The target is a helix-turn-helix protein from Bradyrhizobium.

Target sequence: MARWKQSWSEEDLNRLRKLAGTKPVTTIAKELGRTTGTVLAKAIEQKLPVIYRNERTPQRQAAR

Starting antibody Fv, with heavy (HC) and light (LC) chains each numbered sequentially: VH: EVKLEESGGGLVQPGGSMKLSCVASGITFSDYWMSWVRQSPEKGLEWVAEIRNKANGYATHYAASVKGRFTISRDDSKSSVYLQMNNLRPEDTGIYYCTTLVIGSTFKIYWGQGTSLTVSS VL: DIVLTQSPASLAVSLGQRATISCRASESDDPDIITAVNWFQQRPGQPPKLLIYADDMLASGVPARFSGSGSGTDFSLNIHPMEEDDTAMYFCQQGTNYPYTFGGGTKLEIK

Predicted starting complex, target first:
């Protein structure tokens, strides 16, 4: 079963706690291999900070 | 219950000015970012501007179509957000909504009922 | 800008059947630009109402017959079973990237 449908282990929760508030939830979801909705719902449940906007989205590669 | 109430719309000639207001209740207003979104038959729904809370430096962002003409501002003591609109054009015509994303025990996006702006000769 | 393209522009569905509305987000070369889509219902003379957030999460107070799916650039809203009260305009929206953008809308009505 895909990880994004699984329950959250303590290890997974600790990773979320470290990342929440430092990166957009979309980026956290990609890093954790989970859906954006799953990560957002868990962060809300755990009363963690949420960055919903992609404010720190660098250009992929600077043109030389 | 969260309520957003817009006011200040009306009829204005091209090149004119208008200021919209939105009063919020049922939230701790100073914690939230506020946006304006407009709707017209020709362009549909279009985001206009956003102002962040104090913790984020009251930073502002604008759609390209309004940058330099519109100014979003807020007064946290009045739980209010404003949109000063200068040098108005016919394409600015529409219904203007104030909106806010609230993340608390759930994820909600609140909208007011809207205020109508008509820019016509 | 992330352009959201909805299809179809108009859809008629029989009572009790399934309605499916699609939303496609324009692609970005930046792997850090990740789009999450919300779905709104709008009845005449009313502001939009949130149905689905973050692609597939059911908003509070919304009936379970509404569901969302998709990821990346392809998203859909499903309504099953279709009920009379579902006649409205439906919009997809992204608020994760500036400027925030909306799809062009889909008119849904009973066949």
């Amino acid at each position: 079963m895909a990880r994004w449908k699984q329950s959250w282990s303590e290890e997974d929760l600790n990773r979320l706690r470290k990342l929440a508030g430092t990166k957009p939830v979309t980026t956290i979801a990609k890093e954790l291999g989970r859906t954006t909705g799953t990560v957002l719902a868990k962060a809300i449940e755990q009363k963690l900070p949420v960055i919903y906007r992609n404010e720190r989205t660098p250009q992929r590669q600077a043109a030389r | 219950e969260v309520k957003l109430e817009e006011s200040g719309g009306g009829l204005v000639q091209p090149g004119g000015s208008m200021k919209l207001s939105c009063v919020a209740s049922g939230i701790t207003f100073s914690d939230y970012w506020m946006s304006w979104v407009r709707q017209s038959p020709e362009k549909g729904l279009e985001w206009v501007a956003e102002i962040r809370n104090k913790a984020n430096g009251y930073a502002t962002h604008y759609a390209a179509s309004v940058k330099g003409r519109f100014t979003i501002s807020r007064d946290d003591s009045k739980s209010s957000v404003y949109l000063q609109m200068n040098n108005l054009r016919p394409e600015d015509t529409g219904i203007y909504y104030c909106t806010t994303l609230v993340i608390g025990s759930t994820f909600k996006i609140y909208w007011g009922q809207g205020t109508s702006l008509t820019v016509s000769s | 800008d992330i352009v959201l393209t909805q299809s179809p522009a108009s859809l008629a569905v029989s009572l009790g059947q399934r309605a499916t509305i699609s939303c496609r987000a324009s692609e970005s070369d930046d792997p850090d630009i990740i789009t999450a889509v919300n779905w709104f219902q709008q009845r005449p003379g009313q502001p939009p109402k949130l149905l689905i957030y973050a692609d597939d999460m059911l908003a509070s107070g919304v009936p379970a017959r509404f569901s969302g799916s998709g990821s990346g650039t392809d998203f859909s809203l499903n309504i099953h079973p279709m009920e009379e009260d579902d006649t409205a305009m439906y919009f997809c929206q992204q608020g994760t990237n500036y400027p925030y953008t909306f799809g062009g809308g889909t008119k849904l009505e009973i066949k």

Every structure and binding outcome here is a prediction, with no experimental measurement behind it.

## Mutant 1

HC p.Ile103Tyr + LC p.Thr96Asn + LC p.Tyr100Phe leaves predicted affinity about level with the starting design, which remains the incumbent. In a shifted pose, HC Tyr103 keeps the isoleucine's contact with target Val50 but loses target Ile44. LC Asn96 preserves the packing on target Tyr52 and the hydrogen bonds to target Asn54, which use the binder's backbone. LC Phe100 still rests against target Arg53 but lacks the hydroxyl that bonded to it. These losses are either cheap or offset within the set.

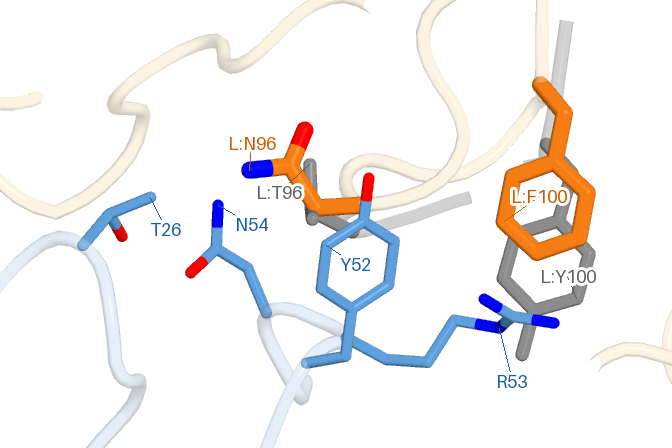
LC p.Thr96Asn + LC p.Tyr100Phe, with old side chains in gray, new ones in orange, and target Thr26, Tyr52, Arg53 and Asn54 in blue. In every panel, a dashed line is a polar contact in that particular model; the text counts only contacts that most of the models share.

## Mutant 2

HC p.Phe107Trp + LC p.Ile34Tyr + LC p.Met57Ser scores far below the incumbent. The original residues cover three target patches: Leu40 and Tyr52, Thr26 and Lys30, and Gly37, respectively. The mutant cannot be placed reliably on the target. Two enlarged side chains may crowd the interface, but no single substitution can be blamed.

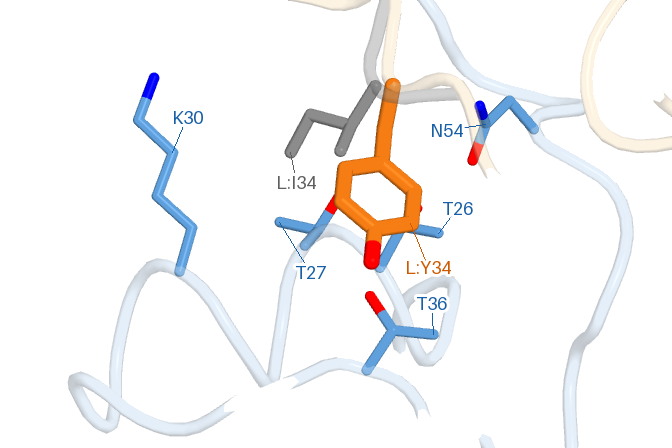
LC p.Ile34Tyr laid onto the incumbent's pose, near target Thr26, Thr27, Lys30, Thr36 and Asn54.

## Mutant 3

With HC p.Ser105Met, predicted affinity decreases sharply. Both side chains only graze target Ile44, but the pose moves. HC Leu101 and Phe107 lose target Tyr52, with the phenylalanine now meeting target Ala41 and Ile44, while HC Ile103 loses target Ile44. HC Arg52 also approaches the like charge of target Arg53. The longer side chain seems to disturb how CDR-H3 sits.

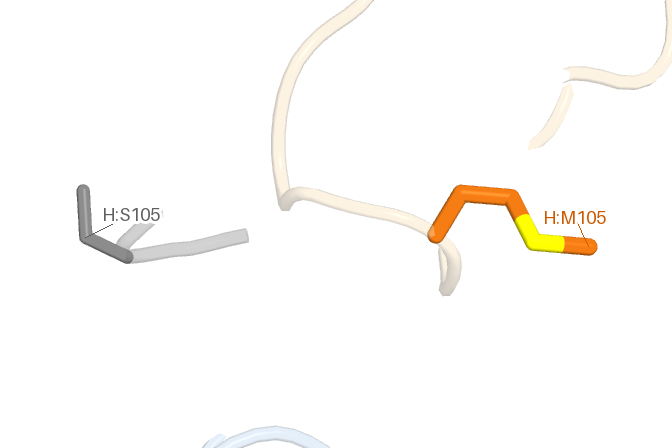
HC p.Ser105Met, with the incumbent laid onto the new pose and no target residue close enough to draw.

## Mutant 4

LC p.Asp30Asn + LC p.Ile33Ser + LC p.Ala54Leu is a much poorer predicted binder, with no dependable pose. Of the original residues, only LC Ala54 touches the target steadily, at Thr36. Leucine may be too bulky against that helix, though the two CDR-L1 substitutions could also alter their loop's shape.

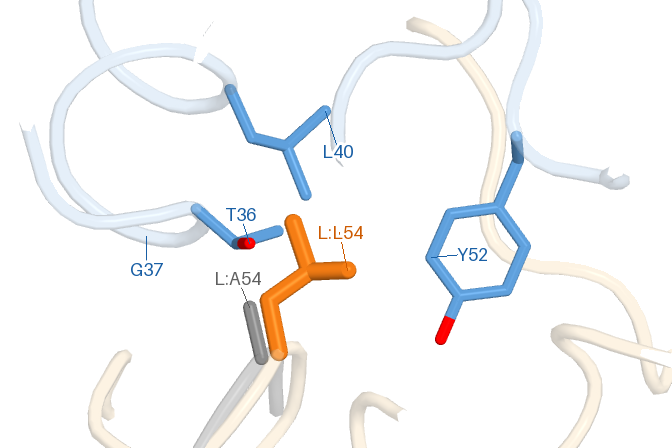
LC p.Ala54Leu laid onto the incumbent's pose, beside target Thr36, Gly37, Leu40 and Tyr52.

## Mutant 5

HC p.Phe107Ile underperforms in silico. Phenylalanine lies against both target Leu40 and Tyr52, whereas isoleucine keeps only Leu40 as the pose shifts. Hydrophobicity alone appears insufficient, and the ring probably supplies the reach and flat face needed to meet the tyrosine.

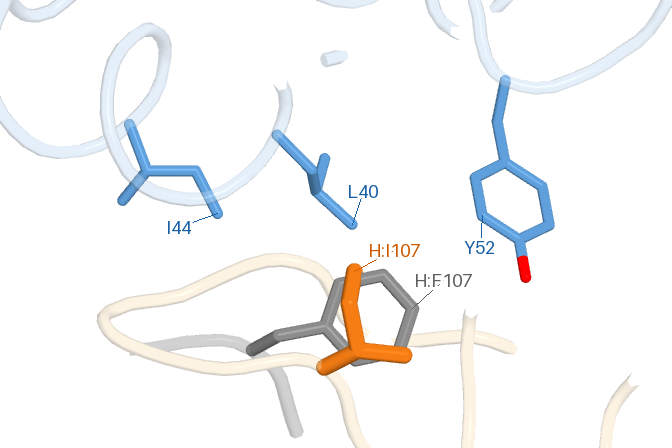
HC p.Phe107Ile with target Leu40, Ile44 and Tyr52.

## Mutant 6

LC p.Met57Tyr is computed to be unfavorable. Methionine covers target Gly37, while tyrosine meets target Ala41, a helical turn away. New contacts from HC Ile103 to target Tyr52 and from LC Ala36 to target Thr36 do not compensate. Glycine leaves the helix backbone exposed, and a large rigid ring may fit that surface less closely.

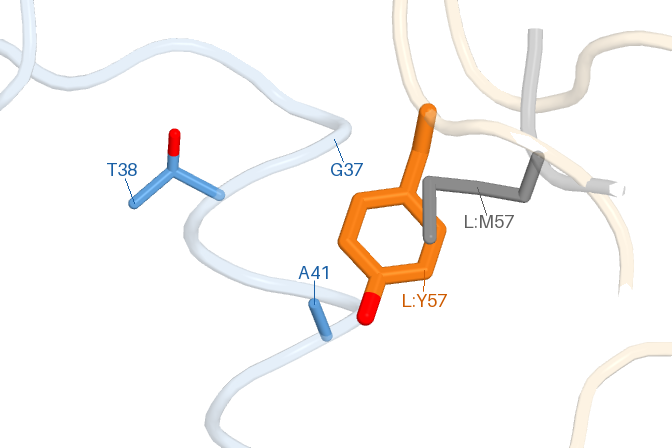
LC p.Met57Tyr beside target Gly37, Thr38 and Ala41.

## Mutant 7

HC p.Ile103Leu + HC p.Gly104Pro + LC p.Gly95Phe scores below the incumbent. HC Leu103 trades packing on target Ile44 and Val50 for a backbone hydrogen bond to target Tyr52, and HC Pro104 makes no stable contact. LC Phe95 packs against that tyrosine but gives up glycine's backbone bond to target Arg53. In the shifted pose, target Tyr52 also gains HC Val102 but loses HC Leu101, LC Asn38 and LC Thr96, apparently a poor exchange.

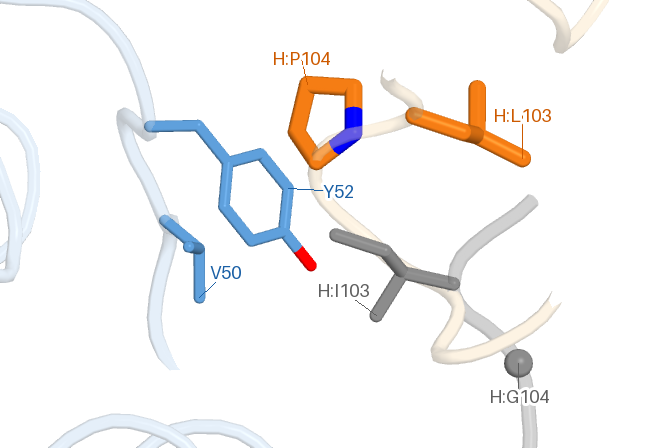
HC p.Ile103Leu + HC p.Gly104Pro near target Val50 and Tyr52, with the incumbent laid onto the new pose.

## Mutant 8

HC p.Ile103Tyr + HC p.Ser105Trp + LC p.Thr96Tyr underperforms badly in silico. The original residues touch target Ile44, Val50, Tyr52 and Asn54, but the new pose is too uncertain to assign contacts. Since HC Tyr103 is tolerated in mutant 1, suspicion falls on the bulk of HC Trp105 or LC Tyr96, neither of which is tested alone.

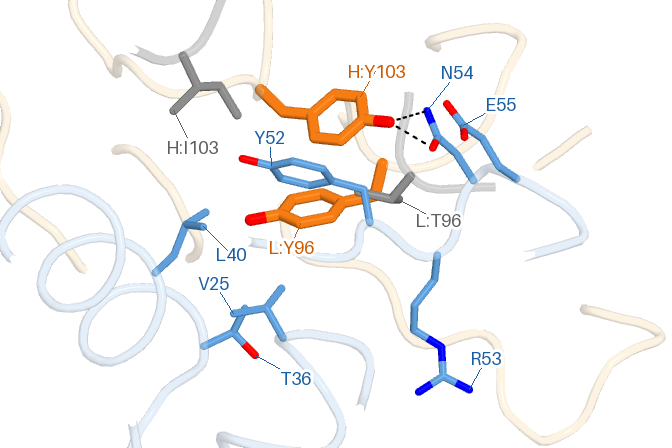
LC p.Thr96Tyr + HC p.Ile103Tyr, with target residues including Leu40, Tyr52, Arg53 and Asn54.

## Mutant 9

HC p.Ser105Thr + LC p.Met57Ala + LC p.Gly95Asp is a better predicted binder and becomes the incumbent. Where glycine offered only a backbone bond to target Arg53, LC Asp95 forms a salt bridge with it, and both packs against and hydrogen-bonds to target Tyr52. A carboxylate suits this pairing of a positive charge and a hydrogen-bond donor.

LC Ala57 still covers target Gly37, and its small size may let CDR-L2 settle closer: LC Ala54 gains a backbone-to-backbone bond with that glycine, and LC Asp56 bonds to target Thr35. HC Thr105 only brushes target Ile44, which HC Phe107 now reaches. The three substitutions share the credit and all carry forward.

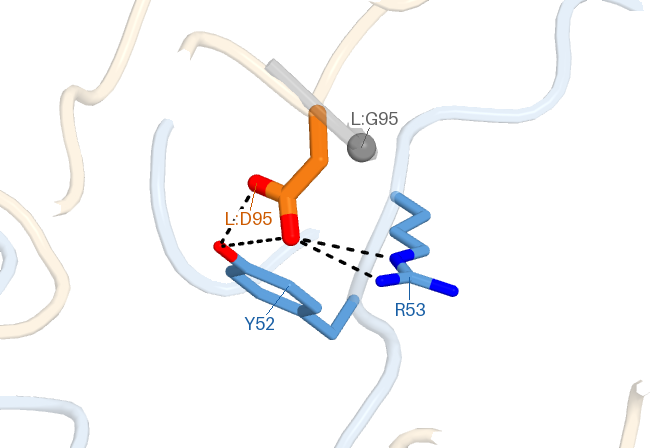
LC p.Gly95Asp with target Tyr52 and Arg53.

## Mutant 10

With HC p.Trp33Glu + HC p.Phe107Met + LC p.Ala54Thr, predicted affinity decreases. HC Glu33 replaces tryptophan's packing on target Arg53 with a salt bridge, HC Met107 keeps target Leu40 and Tyr52 but loses Ile44, and LC Thr54 adds target Tyr52. The shifted light chain gains contacts with target Thr26, Thr27 and Thr36, while LC Ala57 leaves target Gly37. Target Arg53 already pairs with HC Glu50 and LC Asp95, so another acid may be worth less than an aromatic face.

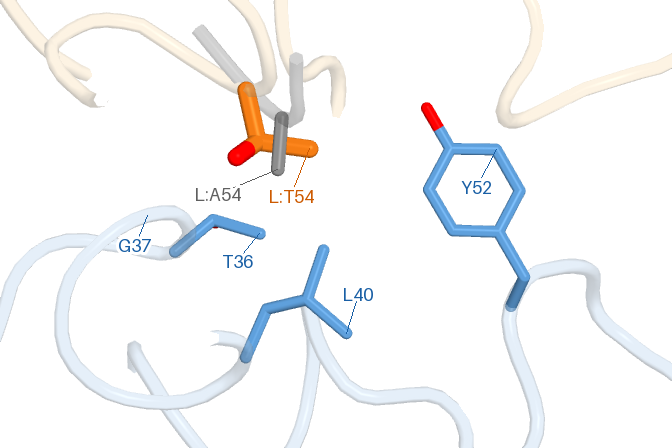
LC p.Ala54Thr among target Thr36, Gly37, Leu40 and Tyr52.

## Mutant 11

LC p.Pro31Gln is a poorer predicted binder. Neither residue holds a contact with the target, although elsewhere HC Arg52 loses its packing against target Glu55. The contacts offer no direct explanation; proline may help by stiffening CDR-L1.

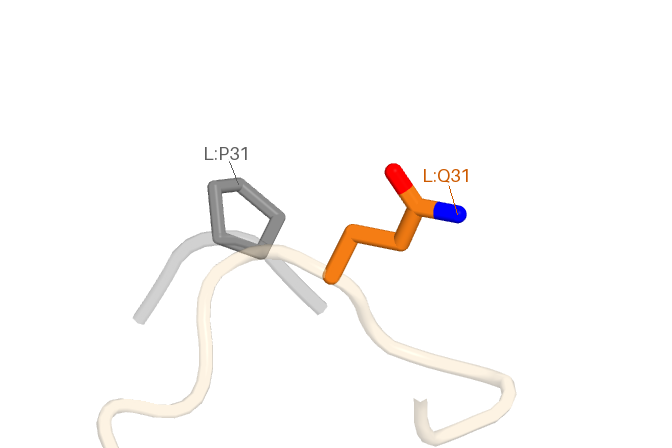
LC p.Pro31Gln, with the incumbent laid onto the new pose and no target residue within drawing range.

## Mutant 12

LC p.Asp32Leu scores about even with the incumbent and is not kept. Aspartate has no lasting contact and leucine merely skims target Asn54, so this position seems too peripheral for the change in chemistry to matter.

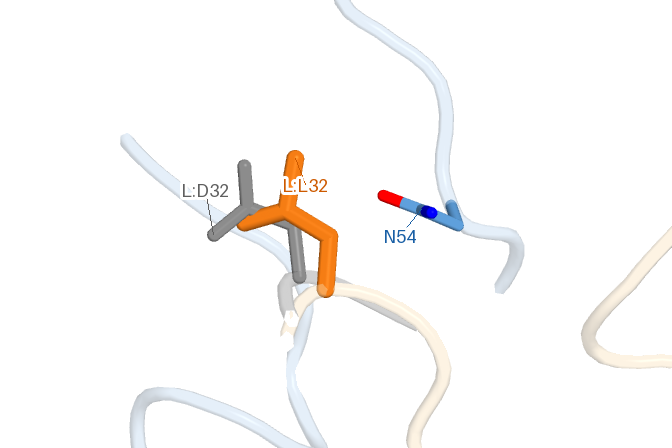
LC p.Asp32Leu near target Asn54.

## Mutant 13

LC p.Asp55Pro is computed to be strongly unfavorable. A glancing contact with target Thr36 gives way to packing on target Thr35. LC Tyr53 gains target Gly37, and HC Phe107 loses target Ile44. These modest changes do not explain so large a drop. Proline removes a charge and a backbone NH, and its ring may strain CDR-L2.

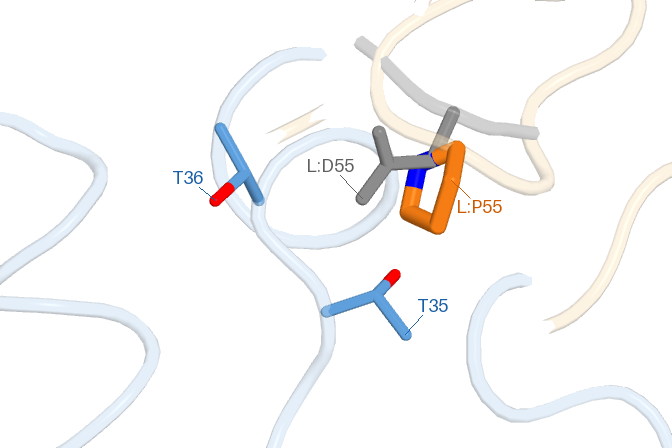
LC p.Asp55Pro beside target Thr35 and Thr36.

## Mutant 14

HC p.Arg52Gly + HC p.Ile103Lys + LC p.Asp56His scores far below the incumbent. The binder adopts a different pose, in which HC Gly52 has no salt bridge to target Glu55 and charged HC Lys103 leaves hydrophobic target Ile44. LC His56 loses the hydrogen bond and packing at target Thr35 and only grazes target Gly37, Thr38 and Ala41. These anchors disappear together, so their separate costs are unknown.

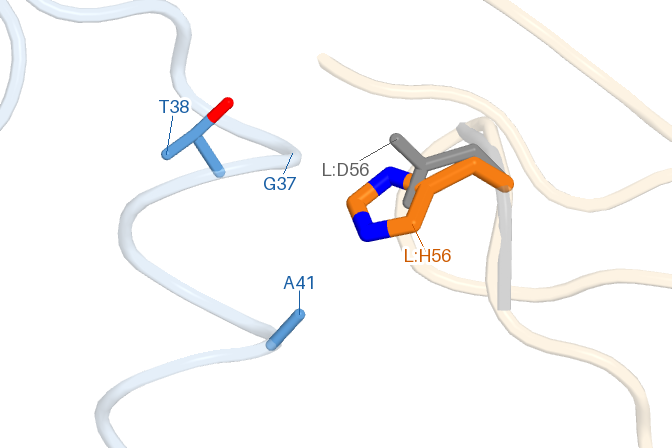
LC p.Asp56His near target Gly37, Thr38 and Ala41, with the incumbent laid onto the new pose.

## Mutant 15

LC p.Thr35Ile outperforms the incumbent in silico and replaces it. Threonine makes no steady contact and isoleucine only just reaches target Thr26, so the benefit is probably indirect, through better seating of the light-chain loops. The backbone of neighboring LC Ile34 gains a hydrogen bond to target Thr26, and LC Asp56 gains one to the backbone of target Gly37. HC Phe107 loses target Ile44, suggesting that this contact is dispensable.

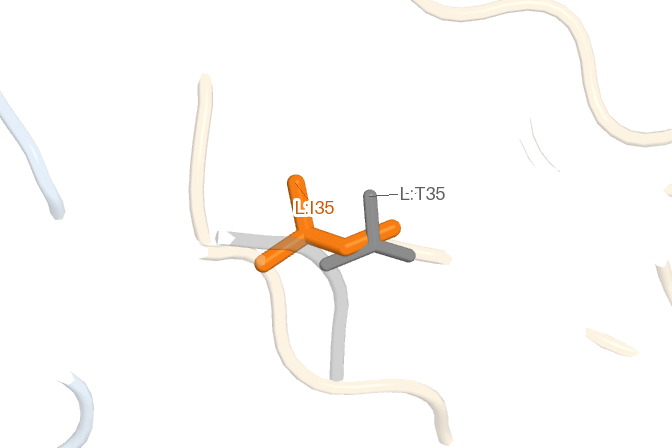
LC p.Thr35Ile, with no target residue close enough to draw.

## The resulting design

The best design carries HC p.Ser105Thr + LC p.Thr35Ile + LC p.Met57Ala + LC p.Gly95Asp. It is a far better predicted binder than the starting design, and its interface is modelled with confidence.

Final sequence: VH: EVKLEESGGGLVQPGGSMKLSCVASGITFSDYWMSWVRQSPEKGLEWVAEIRNKANGYATHYAASVKGRFTISRDDSKSSVYLQMNNLRPEDTGIYYCTTLVIGTTFKIYWGQGTSLTVSS VL: DIVLTQSPASLAVSLGQRATISCRASESDDPDIIIAVNWFQQRPGQPPKLLIYADDALASGVPARFSGSGSGTDFSLNIHPMEEDDTAMYFCQQDTNYPYTFGGGTKLEIK

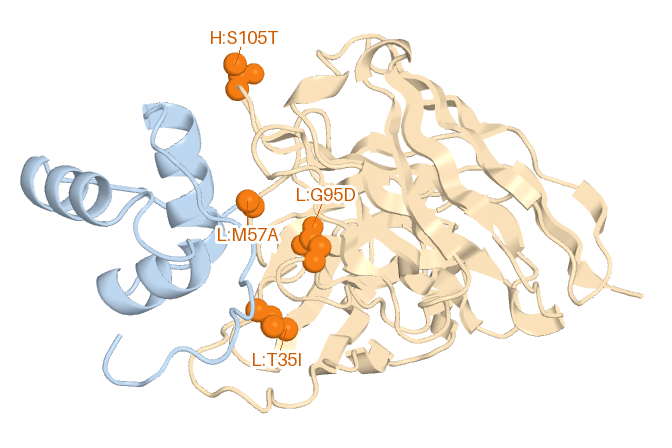
The whole final complex, with the target in pale blue, the binder in pale orange and the substituted side chains as orange spheres.

## What the target wants

The predictions favor a binder that surrounds the target loop from Tyr52 to Glu55. Target Arg53 takes aromatic packing from HC Trp33 and LC Tyr100 and a salt bridge from HC Glu50, while target Glu55 pairs with HC Arg52. Target Tyr52 suits the hydrophobic side chains of HC Leu101, Ile103 and Phe107, the last also covering target Leu40 and scoring above isoleucine. LC Asp95 offers a short polar partner for target Tyr52, though in the final model it holds target Arg53 by a backbone hydrogen bond instead of the salt bridge. LC Asn97 and the backbone of LC Thr96 bond to target Asn54.

Around target Thr35 to Gly37, the favored designs have small residues at LC 54 and 57 and a hydrogen-bonding aspartate at LC 56. Near target Thr26, they pair the packing of LC Ile34 with a preference for isoleucine over threonine at LC 35.

Single substitutions argue against methionine at HC 105, tyrosine at LC 57, proline at LC 55 and glutamine in place of LC Pro31. Combined ones suggest caution about adding several bulky residues or removing several anchors at once. Positions with little or no target contact deserve as much care as the rest, since they can move predicted affinity in either direction.